A glutamate, the second of an adjacent pair on a target helix, set the character of this site: an acidic patch beside a greasy one. The target was an isochorismatase-like domain-containing protein from bacteria, and the binder was a 77-residue minibinder. The structures and the verdicts on each mutant were both computed; no affinity was measured, and whether any of these designs really binds is unknown.

Target sequence: MQNYFISPDSHSYLPAGEAIIPNVQQLIAKFQEADRPVIYTTHVHNPDGSDAGIMGWWWGDMIREGKPEAEVYQAITPQAGDNVIKKHRYSAFYNTDLEIILRCAYIKDLVICGVMTNLCCESTTRDAYYRDYRVFFPADATGAAYEEMHLATLMNLAYGFACITTTNKIIEGF
Starting binder sequence: MSEIVKEQVKRLLEWLEVEVEIYENPEEYGTTAESAKRKLENLIAILEVVLPYLDIEGITKEMVEERLREVVELINQ

Backbone model:
Amino acid sequence: MQNYFISPDSHSYLPAGEAIIPNVQQLIAKFQEADRPVIYTTHVHNPDGSDAGIMGWWWGDMIREGKPEAEVYQAITPQAGDNVIKKHRYSAFYNTDLEIILRCAYIKDLVICGVMTNLCCESTTRDAYYRDYRVFFPADATGAAYEEMHLATLMNLAYGFACITTTNKIIEGF
Amino acid sequence: MSEIVKEQVKRLLEWLEVEVEIYENPEEYGTTAESAKRKLENLIAILEVVLPYLDIEGITKEMVEERLREVVELINQ
Repeated sequence: MQNYFISPDSHSYLPAGEAIIPNVQQLIAKFQEADRPVIYTTHVHNPDGSDAGIMGWWWGDMIREGKPEAEVYQAITPQAGDNVIKKHRYSAFYNTDLEIILRCAYIKDLVICGVMTNLCCESTTRDAYYRDYRVFFPADATGAAYEEMHLATLMNLAYGFACITTTNKIIEGF
Repeated sequence: MSEIVKEQVKRLLEWLEVEVEIYENPEEYGTTAESAKRKLENLIAILEVVLPYLDIEGITKEMVEERLREVVELINQ
């Protein structure tokens, strides 16, 4: 998971990013205990912003390689040997090695967690659907800038894209 | 809970009842009970996450908890 920093001006402005960390940590720990793959994504752009494309038009200043905000949250740090995928758009599948990694590992089911629910998580889920992956989308291990956006994504995905679930249900299903 | 979120939760509760109807009468809706069950499981999970923060006049946490329990029993019989 990459935690794109939620950086409007207040430490209480977007608690969803911080609120989900304990659940994401539990999921990572459970997958590692079960010797199941954990794949982290980090959203970065070239230091000069030359690969920002239309995202630069929407967002302006982007996470750039080599800057602190390009790092995975320290509370959720990859171990040596873990797969860390650099992505440049919302979806972790888009122009990355993710599908190659998943196919070579014979993975069919994905747990997608992190931020933001309505951007990176949703986009990755929809791309996984088109590739015939079954997605488990933990409502309490994903987060958005606003609860309204979070619920909107959950409602749309629940209709036919993903299995909406919770952290505890995933853990208990081992 | 913002007014938008309150409306979303009300819609989820209405959707839950629609899917219960479909689950009990799938042929009338051109589908299967198993398909409706998957949507019911999704709706239950969403409502469970929202439940601790429920703040809607006329809809208590206890009412929603009981209804969710009833639906879980229905789809697992």

The acidic pair was Glu147 and Glu148. Further along the same helix came Leu151, Leu154, Met155, Ala158 and Tyr159, then a strand with Cys163, Ile164 and Thr165. Lys169 supplied a positive charge at the far side, and Ala139 and Asp140 sat in a nearby loop. The binder covered this surface with its first two helices. On helix 1, Ile4, Val5, Gln8, Leu12 and Trp15 faced the target helix. On helix 2, Asn42, Ala45 and Ile46 met the strand region, while Glu48 formed a salt bridge with target Lys169.

**Mutant 1: glutamine 8 to arginine**

Binder Gln8, on helix 1, hydrogen-bonded through its side chain to the backbone of target Glu148 and rested against Leu151 and Met155. Let's talk about its mutation to arginine: it was predicted to hurt binding, and the starting design stayed the best so far. The model could not place Arg8 reliably. Losing glutamine's hydrogen bond probably mattered more than any attraction between arginine and the nearby glutamates.

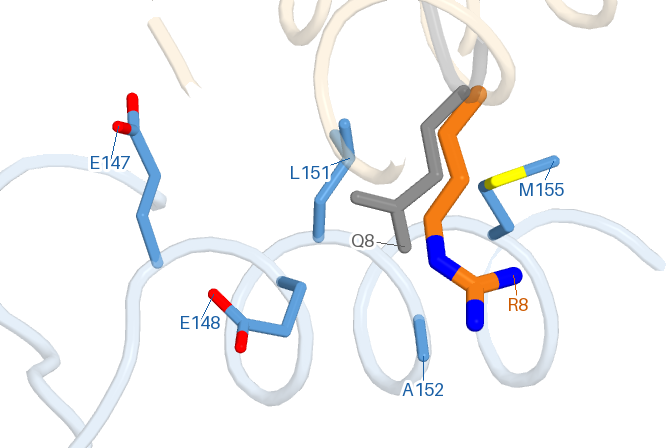
Close-up of glutamine 8 to arginine, old side chain gray, new one orange, with target residues Glu147, Glu148, Leu151, Ala152 and Met155 in blue. Here and below, any dashes link polar atoms that lie close in one sampled model; a bond that most other predictions lack is treated as absent in the text.

**Mutant 2: valine 5 to threonine, asparagine 42 to serine**

Binder Val5 lay against target Glu147, Glu148 and Leu151. Binder Asn42, on helix 2, hydrogen-bonded to the backbone of Ala158, Ala162 and Ile164 and touched Cys163. Valine 5 to threonine with asparagine 42 to serine, in the binder: predicted to strengthen binding by a large margin. This became the best design so far. Thr5 kept only Glu147, and Ser42 kept only Ile164, with one backbone hydrogen bond. Binder Tyr53, in a loop, gained a hydrogen bond to Glu147. Threonine's polarity may suit the acidic pair better than valine did, but the two mutations were not separated, and the contacts explain the gain only in part.

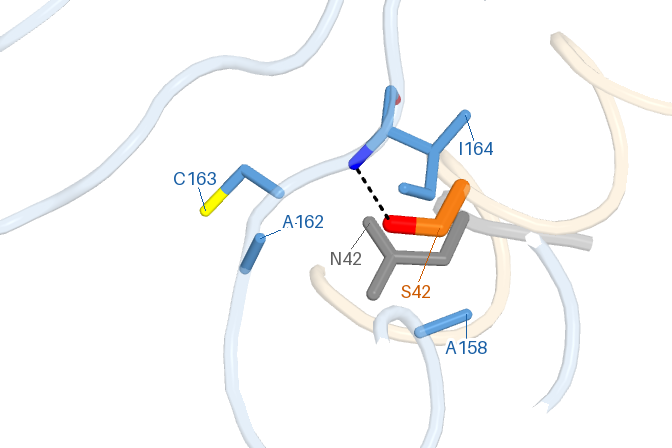
Close-up of asparagine 42 to serine, with target residues Ala158, Ala162, Cys163 and Ile164.

**Mutant 3: glutamine 8 to isoleucine**

Gln8 still held the backbone of target Glu148 and lay against Leu151 and Met155. The predicted interaction between the target and the isoleucine 8 variant suffered badly, so the mutation was dropped. Ile8 touched Glu148 and Met155 but could not hydrogen-bond through its side chain. The hydrogen bonds from binder Ser2 to Glu148 and from Tyr53 to Glu147 vanished too. An aliphatic side chain probably left the backbone of Glu148 without a polar partner.

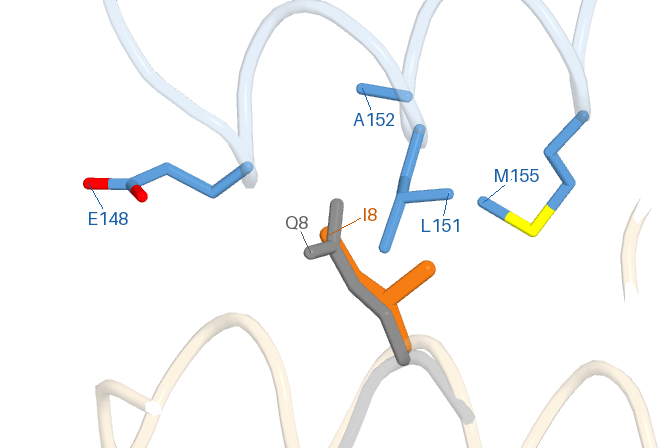
Close-up of glutamine 8 to isoleucine, with target residues Glu148, Leu151, Ala152 and Met155.

**Mutant 4: isoleucine 4 to lysine**

Binder Ile4, near the start of helix 1, rested against target Glu148. When lysine was introduced there, the complex was predicted to be weaker, and the best design so far was unchanged. Lys4 still touched Glu148, but no salt bridge appeared, and Tyr53 lost its contacts with Glu147. Opposite charge alone was apparently not enough to replace a greasy side chain here.

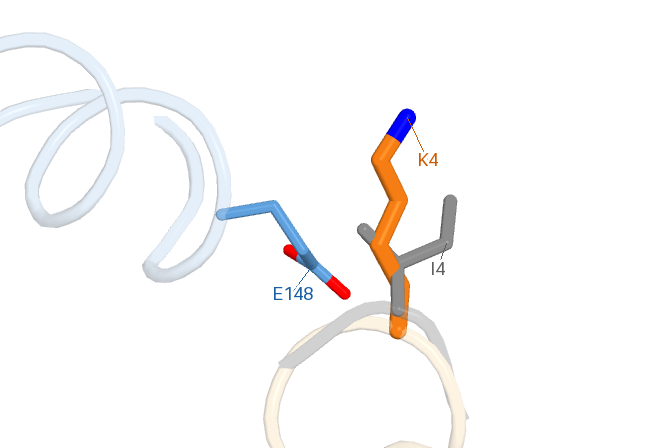
Close-up of isoleucine 4 to lysine, with target residue Glu148.

**Mutant 5: asparagine 76 to glutamate**

Binder Asn76, near the end of helix 3, had no steady contact with the target. Summary for the mutation to glutamate: a neutral change by prediction, not carried forward. Glu76 made no steady contact either, which fits a position away from the interface.

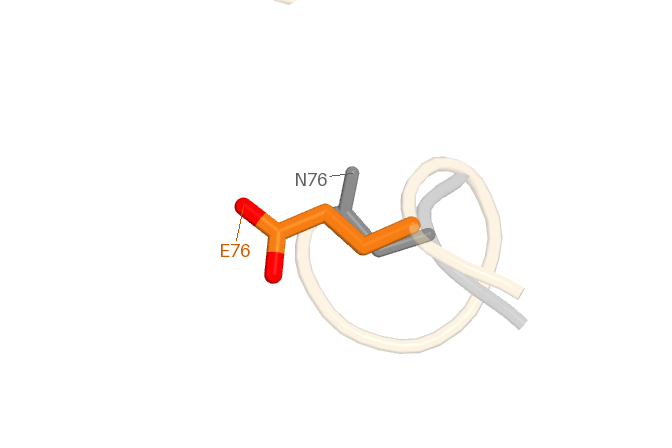
Close-up of asparagine 76 to glutamate, with no target residue close enough to be drawn.

**Mutant 6: isoleucine 4 to histidine, glutamate 48 to tyrosine**

Ile4 again began against target Glu148, and binder Glu48, on helix 2, began in its salt bridge with target Lys169. Together, the two mutations were predicted to disfavor complex formation strongly, and neither was kept. His4 still lay against Glu148, while Tyr48 found no steady contact. Tyrosine carries no negative charge to pair with Lys169, a likely part of the loss, though the pair cannot be divided.

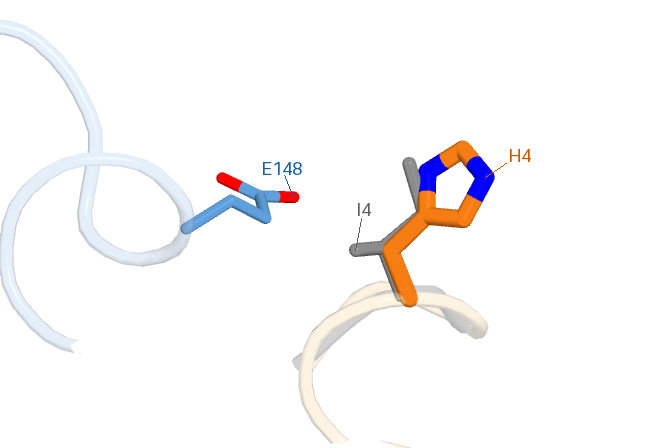
Close-up of isoleucine 4 to histidine, with target residue Glu148.

**Mutant 7: serine 42 to alanine, tyrosine 53 to arginine**

Ser42 hydrogen-bonded to the backbone of target Ile164, and Tyr53 hydrogen-bonded to target Glu147. Let's talk about changing both: the double mutant was predicted to hurt binding, and it was set aside. Ala42 kept its contact with Ile164 but had no side-chain hydrogen bond to offer. Arg53 formed a salt bridge with Glu147, and Thr5 gained a hydrogen bond to Glu148. Those gains evidently did not cover the cost, but which mutation was responsible stayed open.

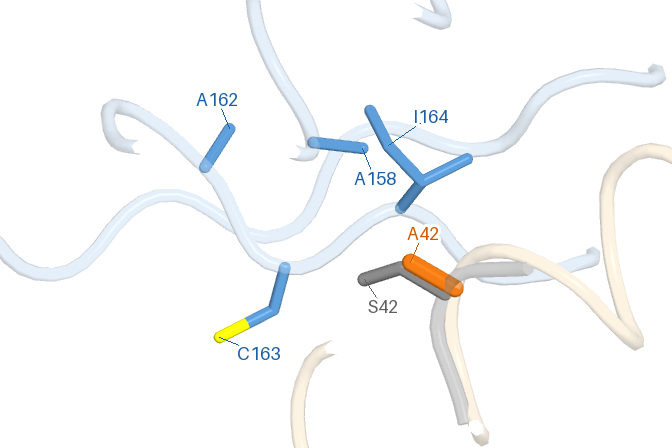
Close-up of serine 42 to alanine, with target residues Ala158, Ala162, Cys163 and Ile164.

**Mutant 8: isoleucine 4 to leucine**

Ile4 lay against target Glu148, as before. Isoleucine 4 to leucine, in the binder: predicted to leave binding much as it was, so the best design so far kept its isoleucine. Leu4 held the same contact, and Thr5 picked up a hydrogen bond to Glu148. The two side chains are alike in size and greasiness, which probably explains the small effect.

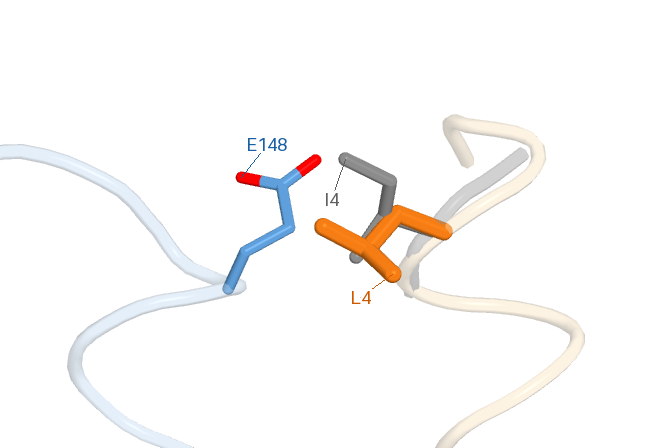
Close-up of isoleucine 4 to leucine, with target residue Glu148.

**Mutant 9: leucine 12 to tryptophan, alanine 45 to leucine**

Binder Leu12, on helix 1, rested against target Met155. Binder Ala45, on helix 2, sat against target Ile164 and Thr165. The predicted interaction between the target and this double variant suffered severely, and neither mutation was carried forward. Neither new side chain could be placed with confidence. Both were larger than the ones they replaced, so crowding is a fair inference, but this mutant alone could not say where.

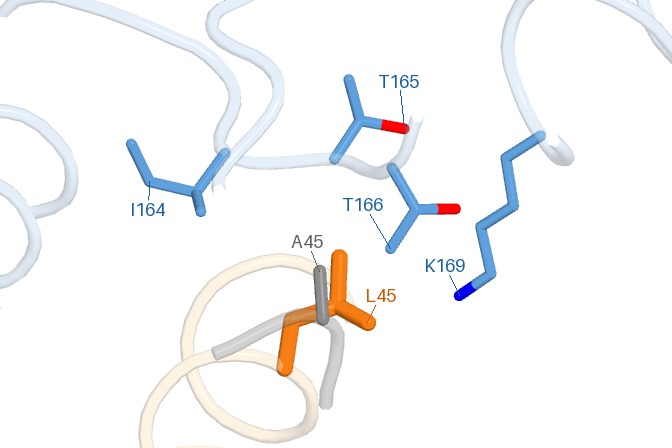
Close-up of alanine 45 to leucine, with target residues Ile164, Thr165, Thr166 and Lys169.

**Mutant 10: isoleucine 4 to glutamate, threonine 5 to glutamate**

Ile4 touched target Glu148, and Thr5 touched target Glu147. When both became glutamate, the complex was predicted to be weaker, and the best design so far stood. The new side chains lay close to the target's acidic pair, like charge beside like charge. Tyr53 lost its hydrogen bond to Glu147, and Gln8 and Val50 lost contacts with Met155 and Leu151. Repulsion is the likely reason, shared between the two in unknown proportion.

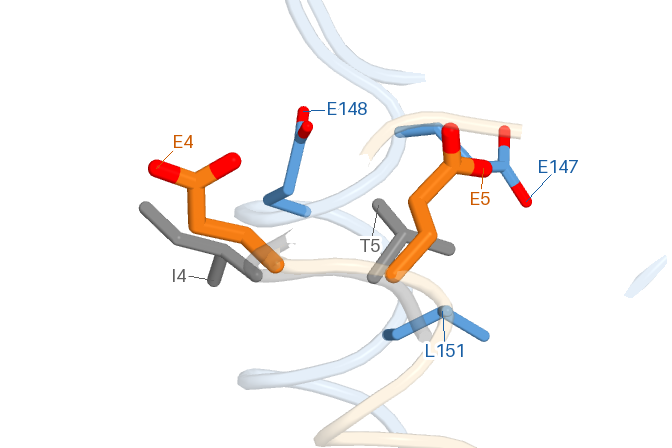
Close-up of threonine 5 to glutamate and isoleucine 4 to glutamate, with target residues Glu147, Glu148 and Leu151.

**Mutant 11: threonine 5 to serine**

Thr5 rested against target Glu147. Summary for the mutation to serine: a large setback by prediction, and threonine stayed. Ser5 made only a marginal contact with Glu148, and the hydrogen bonds from Ser2 to Glu148 and Tyr53 to Glu147 were gone. Serine lacks threonine's methyl group, which may have cost packing, yet so small a change does not readily explain so large a drop.

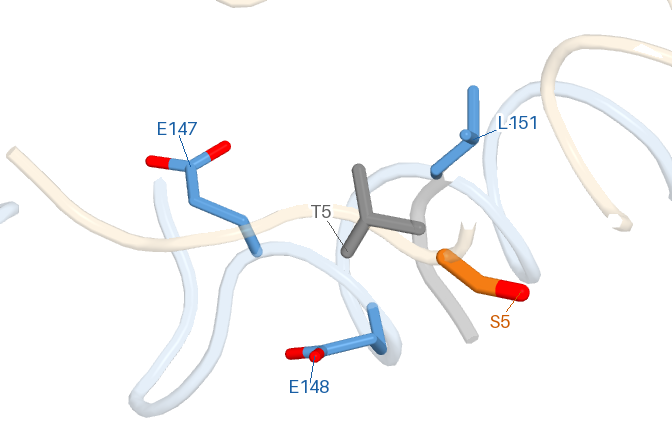
Close-up of threonine 5 to serine, with target residues Glu147, Glu148 and Leu151.

**Mutant 12: valine 18 to glutamate**

Binder Val18, on helix 1, had no steady contact with the target. Its mutation to glutamate was predicted to favor complex formation, and the result became the best design so far. Glu18 made no steady contact either, so the interface does not explain the gain.

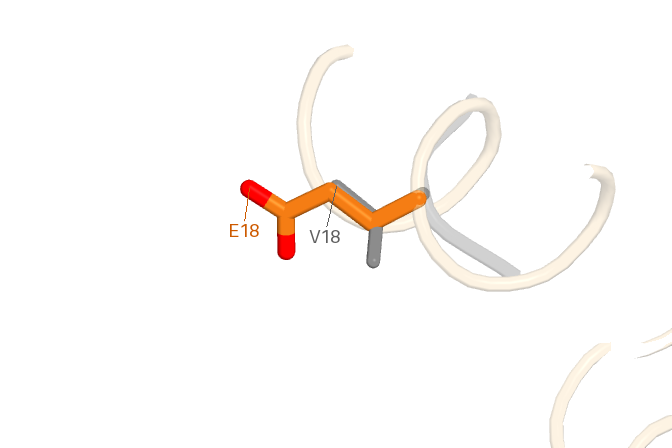
Close-up of valine 18 to glutamate, with no target residue close enough to be drawn.

**Mutant 13: leucine 43 to isoleucine**

Binder Leu43, on helix 2, did not steadily touch the target. Let's talk about isoleucine in its place: it was predicted to make little difference to binding, and it was not kept. Ile43 stayed out of contact, although binder Trp15 lost its contact with target Met155. The swap preserved size and greasiness, in keeping with the small effect.

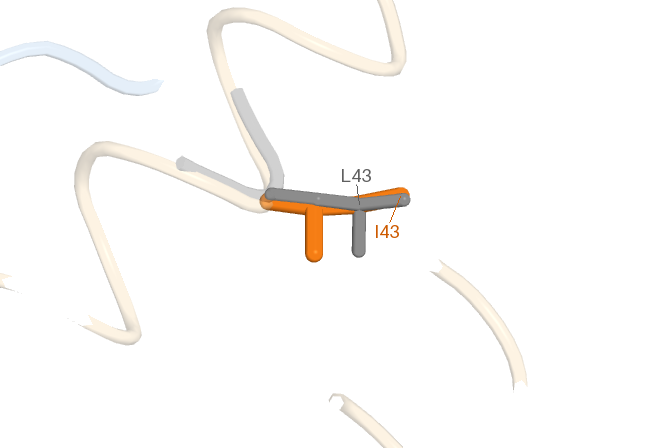
Close-up of leucine 43 to isoleucine, with no target residue close enough to be drawn.

**Mutant 14: leucine 12 to tryptophan**

Leu12 rested against target Met155, this time with Ala45 left alone. Leucine 12 to tryptophan, in the binder: predicted to weaken binding greatly, and rejected. Trp12 had no reliable placement. The bulky ring was probably too large for the space leucine filled. This mutation was damaging by itself, leaving the share of leucine 45 in mutant 9 unknown.

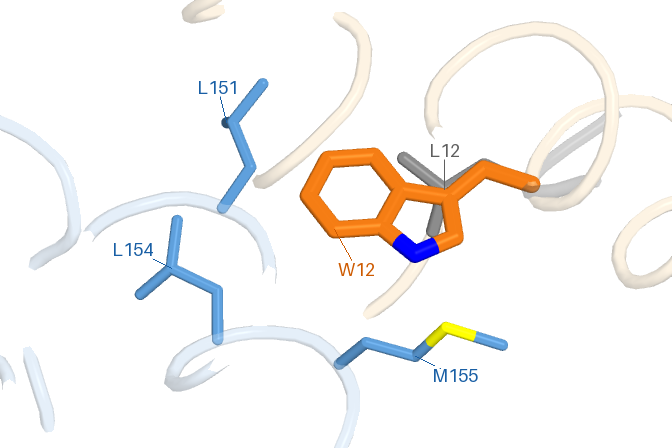
Close-up of leucine 12 to tryptophan, with target residues Leu151, Leu154 and Met155.

**Mutant 15: valine 49 to tyrosine**

Binder Val49, on helix 2, touched only target Ala139. The predicted interaction between the target and the tyrosine 49 variant benefited, and this became the best design so far. Tyr49 reached Ala139, Asp140, Glu147, His150 and Leu151, and hydrogen-bonded to Glu147. A larger side chain, both aromatic and polar, probably suited this mixed surface better than a short aliphatic one.

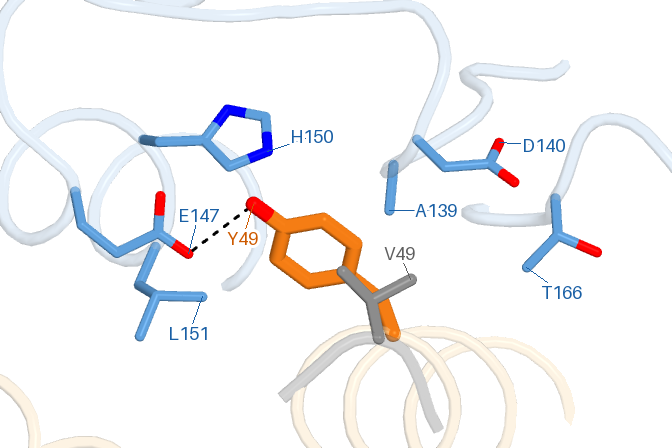
Close-up of valine 49 to tyrosine, with target residues Ala139, Asp140, Glu147, His150, Leu151 and Thr166.

**Mutant 16: tyrosine 49 to isoleucine**

Tyr49 now held that broad set of target contacts, including the hydrogen bond to Glu147. When isoleucine was introduced, the complex was predicted to be weaker, and tyrosine stayed. Ile49 touched only Ala139, as valine had, while Thr5 regained contact with Glu147. The lost reach and hydrogen bond are the likely reason.

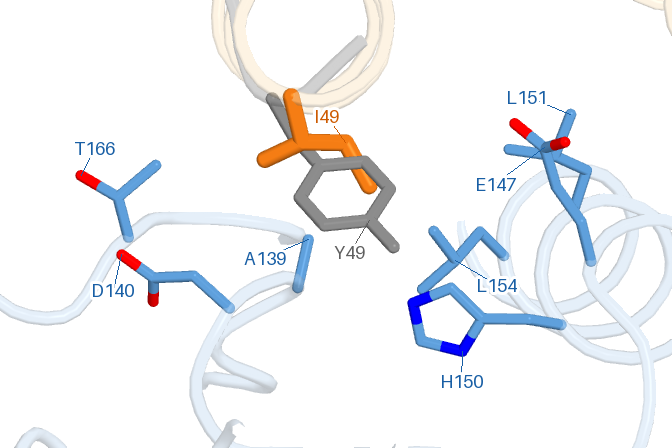
Close-up of tyrosine 49 to isoleucine, with target residues Ala139, Asp140, Glu147, His150, Leu151, Leu154 and Thr166.

**Mutant 17: lysine 39 to arginine, alanine 45 to valine**

Binder Lys39, on helix 2, lay against target Tyr159, and Ala45 lay against target Ile164 and Thr165. Summary for the pair: a large setback by prediction, with neither mutation kept. Arg39 made only marginal contact with Ala158 and Tyr159. Val45 touched more than alanine had, adding Thr166 and Lys169, yet Glu48 lost its salt bridge with Lys169. The bulkier valine may have disturbed that pairing, though arginine 39 cannot be excluded.

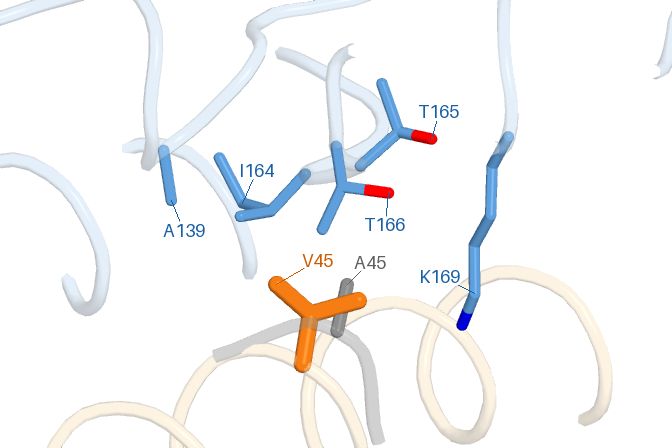
Close-up of alanine 45 to valine, with target residues Ala139, Ile164, Thr165, Thr166 and Lys169.

**The best design overall**

The best design was mutant 15, carrying threonine 5, serine 42, glutamate 18 and tyrosine 49. It was predicted to be far better than the starting design.

Final binder sequence: MSEITKEQVKRLLEWLEEEVEIYENPEEYGTTAESAKRKLESLIAILEYVLPYLDIEGITKEMVEERLREVVELINQ

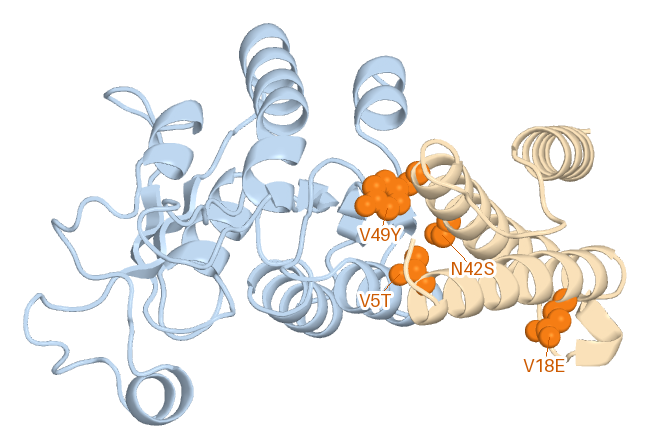
The whole final complex, target pale blue and binder pale orange, with the side chains that differ from the start as orange spheres.

**What this target wants from a binder**

Against the acidic pair, the predictions favor greasy and neutral polar side chains over added charge. Position 4 favors isoleucine or leucine; lysine was worse, and histidine and glutamate appeared only in losing pairs. Position 5 favors threonine over serine, with glutamate doubtful. Position 8 needs glutamine's side-chain hydrogen bond to the backbone of Glu148, which neither arginine nor isoleucine replaced. Position 49 favors tyrosine, whose reach and hydrogen bond to Glu147 neither valine nor isoleucine matched.

Along the greasy stretch, position 12 wants leucine against Met155, and tryptophan is best avoided. Near the strand, alanine 45 looks safest, though both larger replacements were tested only in company. Serine 42 arrived in a winning pair, and its hydrogen bond to Ile164 seems worth keeping. Glutamate 48 should probably stay opposite Lys169: both mutants that lost this salt bridge fell far, though each carried two mutations. Away from the contacts, positions 43 and 76 tolerated the changes tried, while glutamate 18 helped for reasons the interface does not show.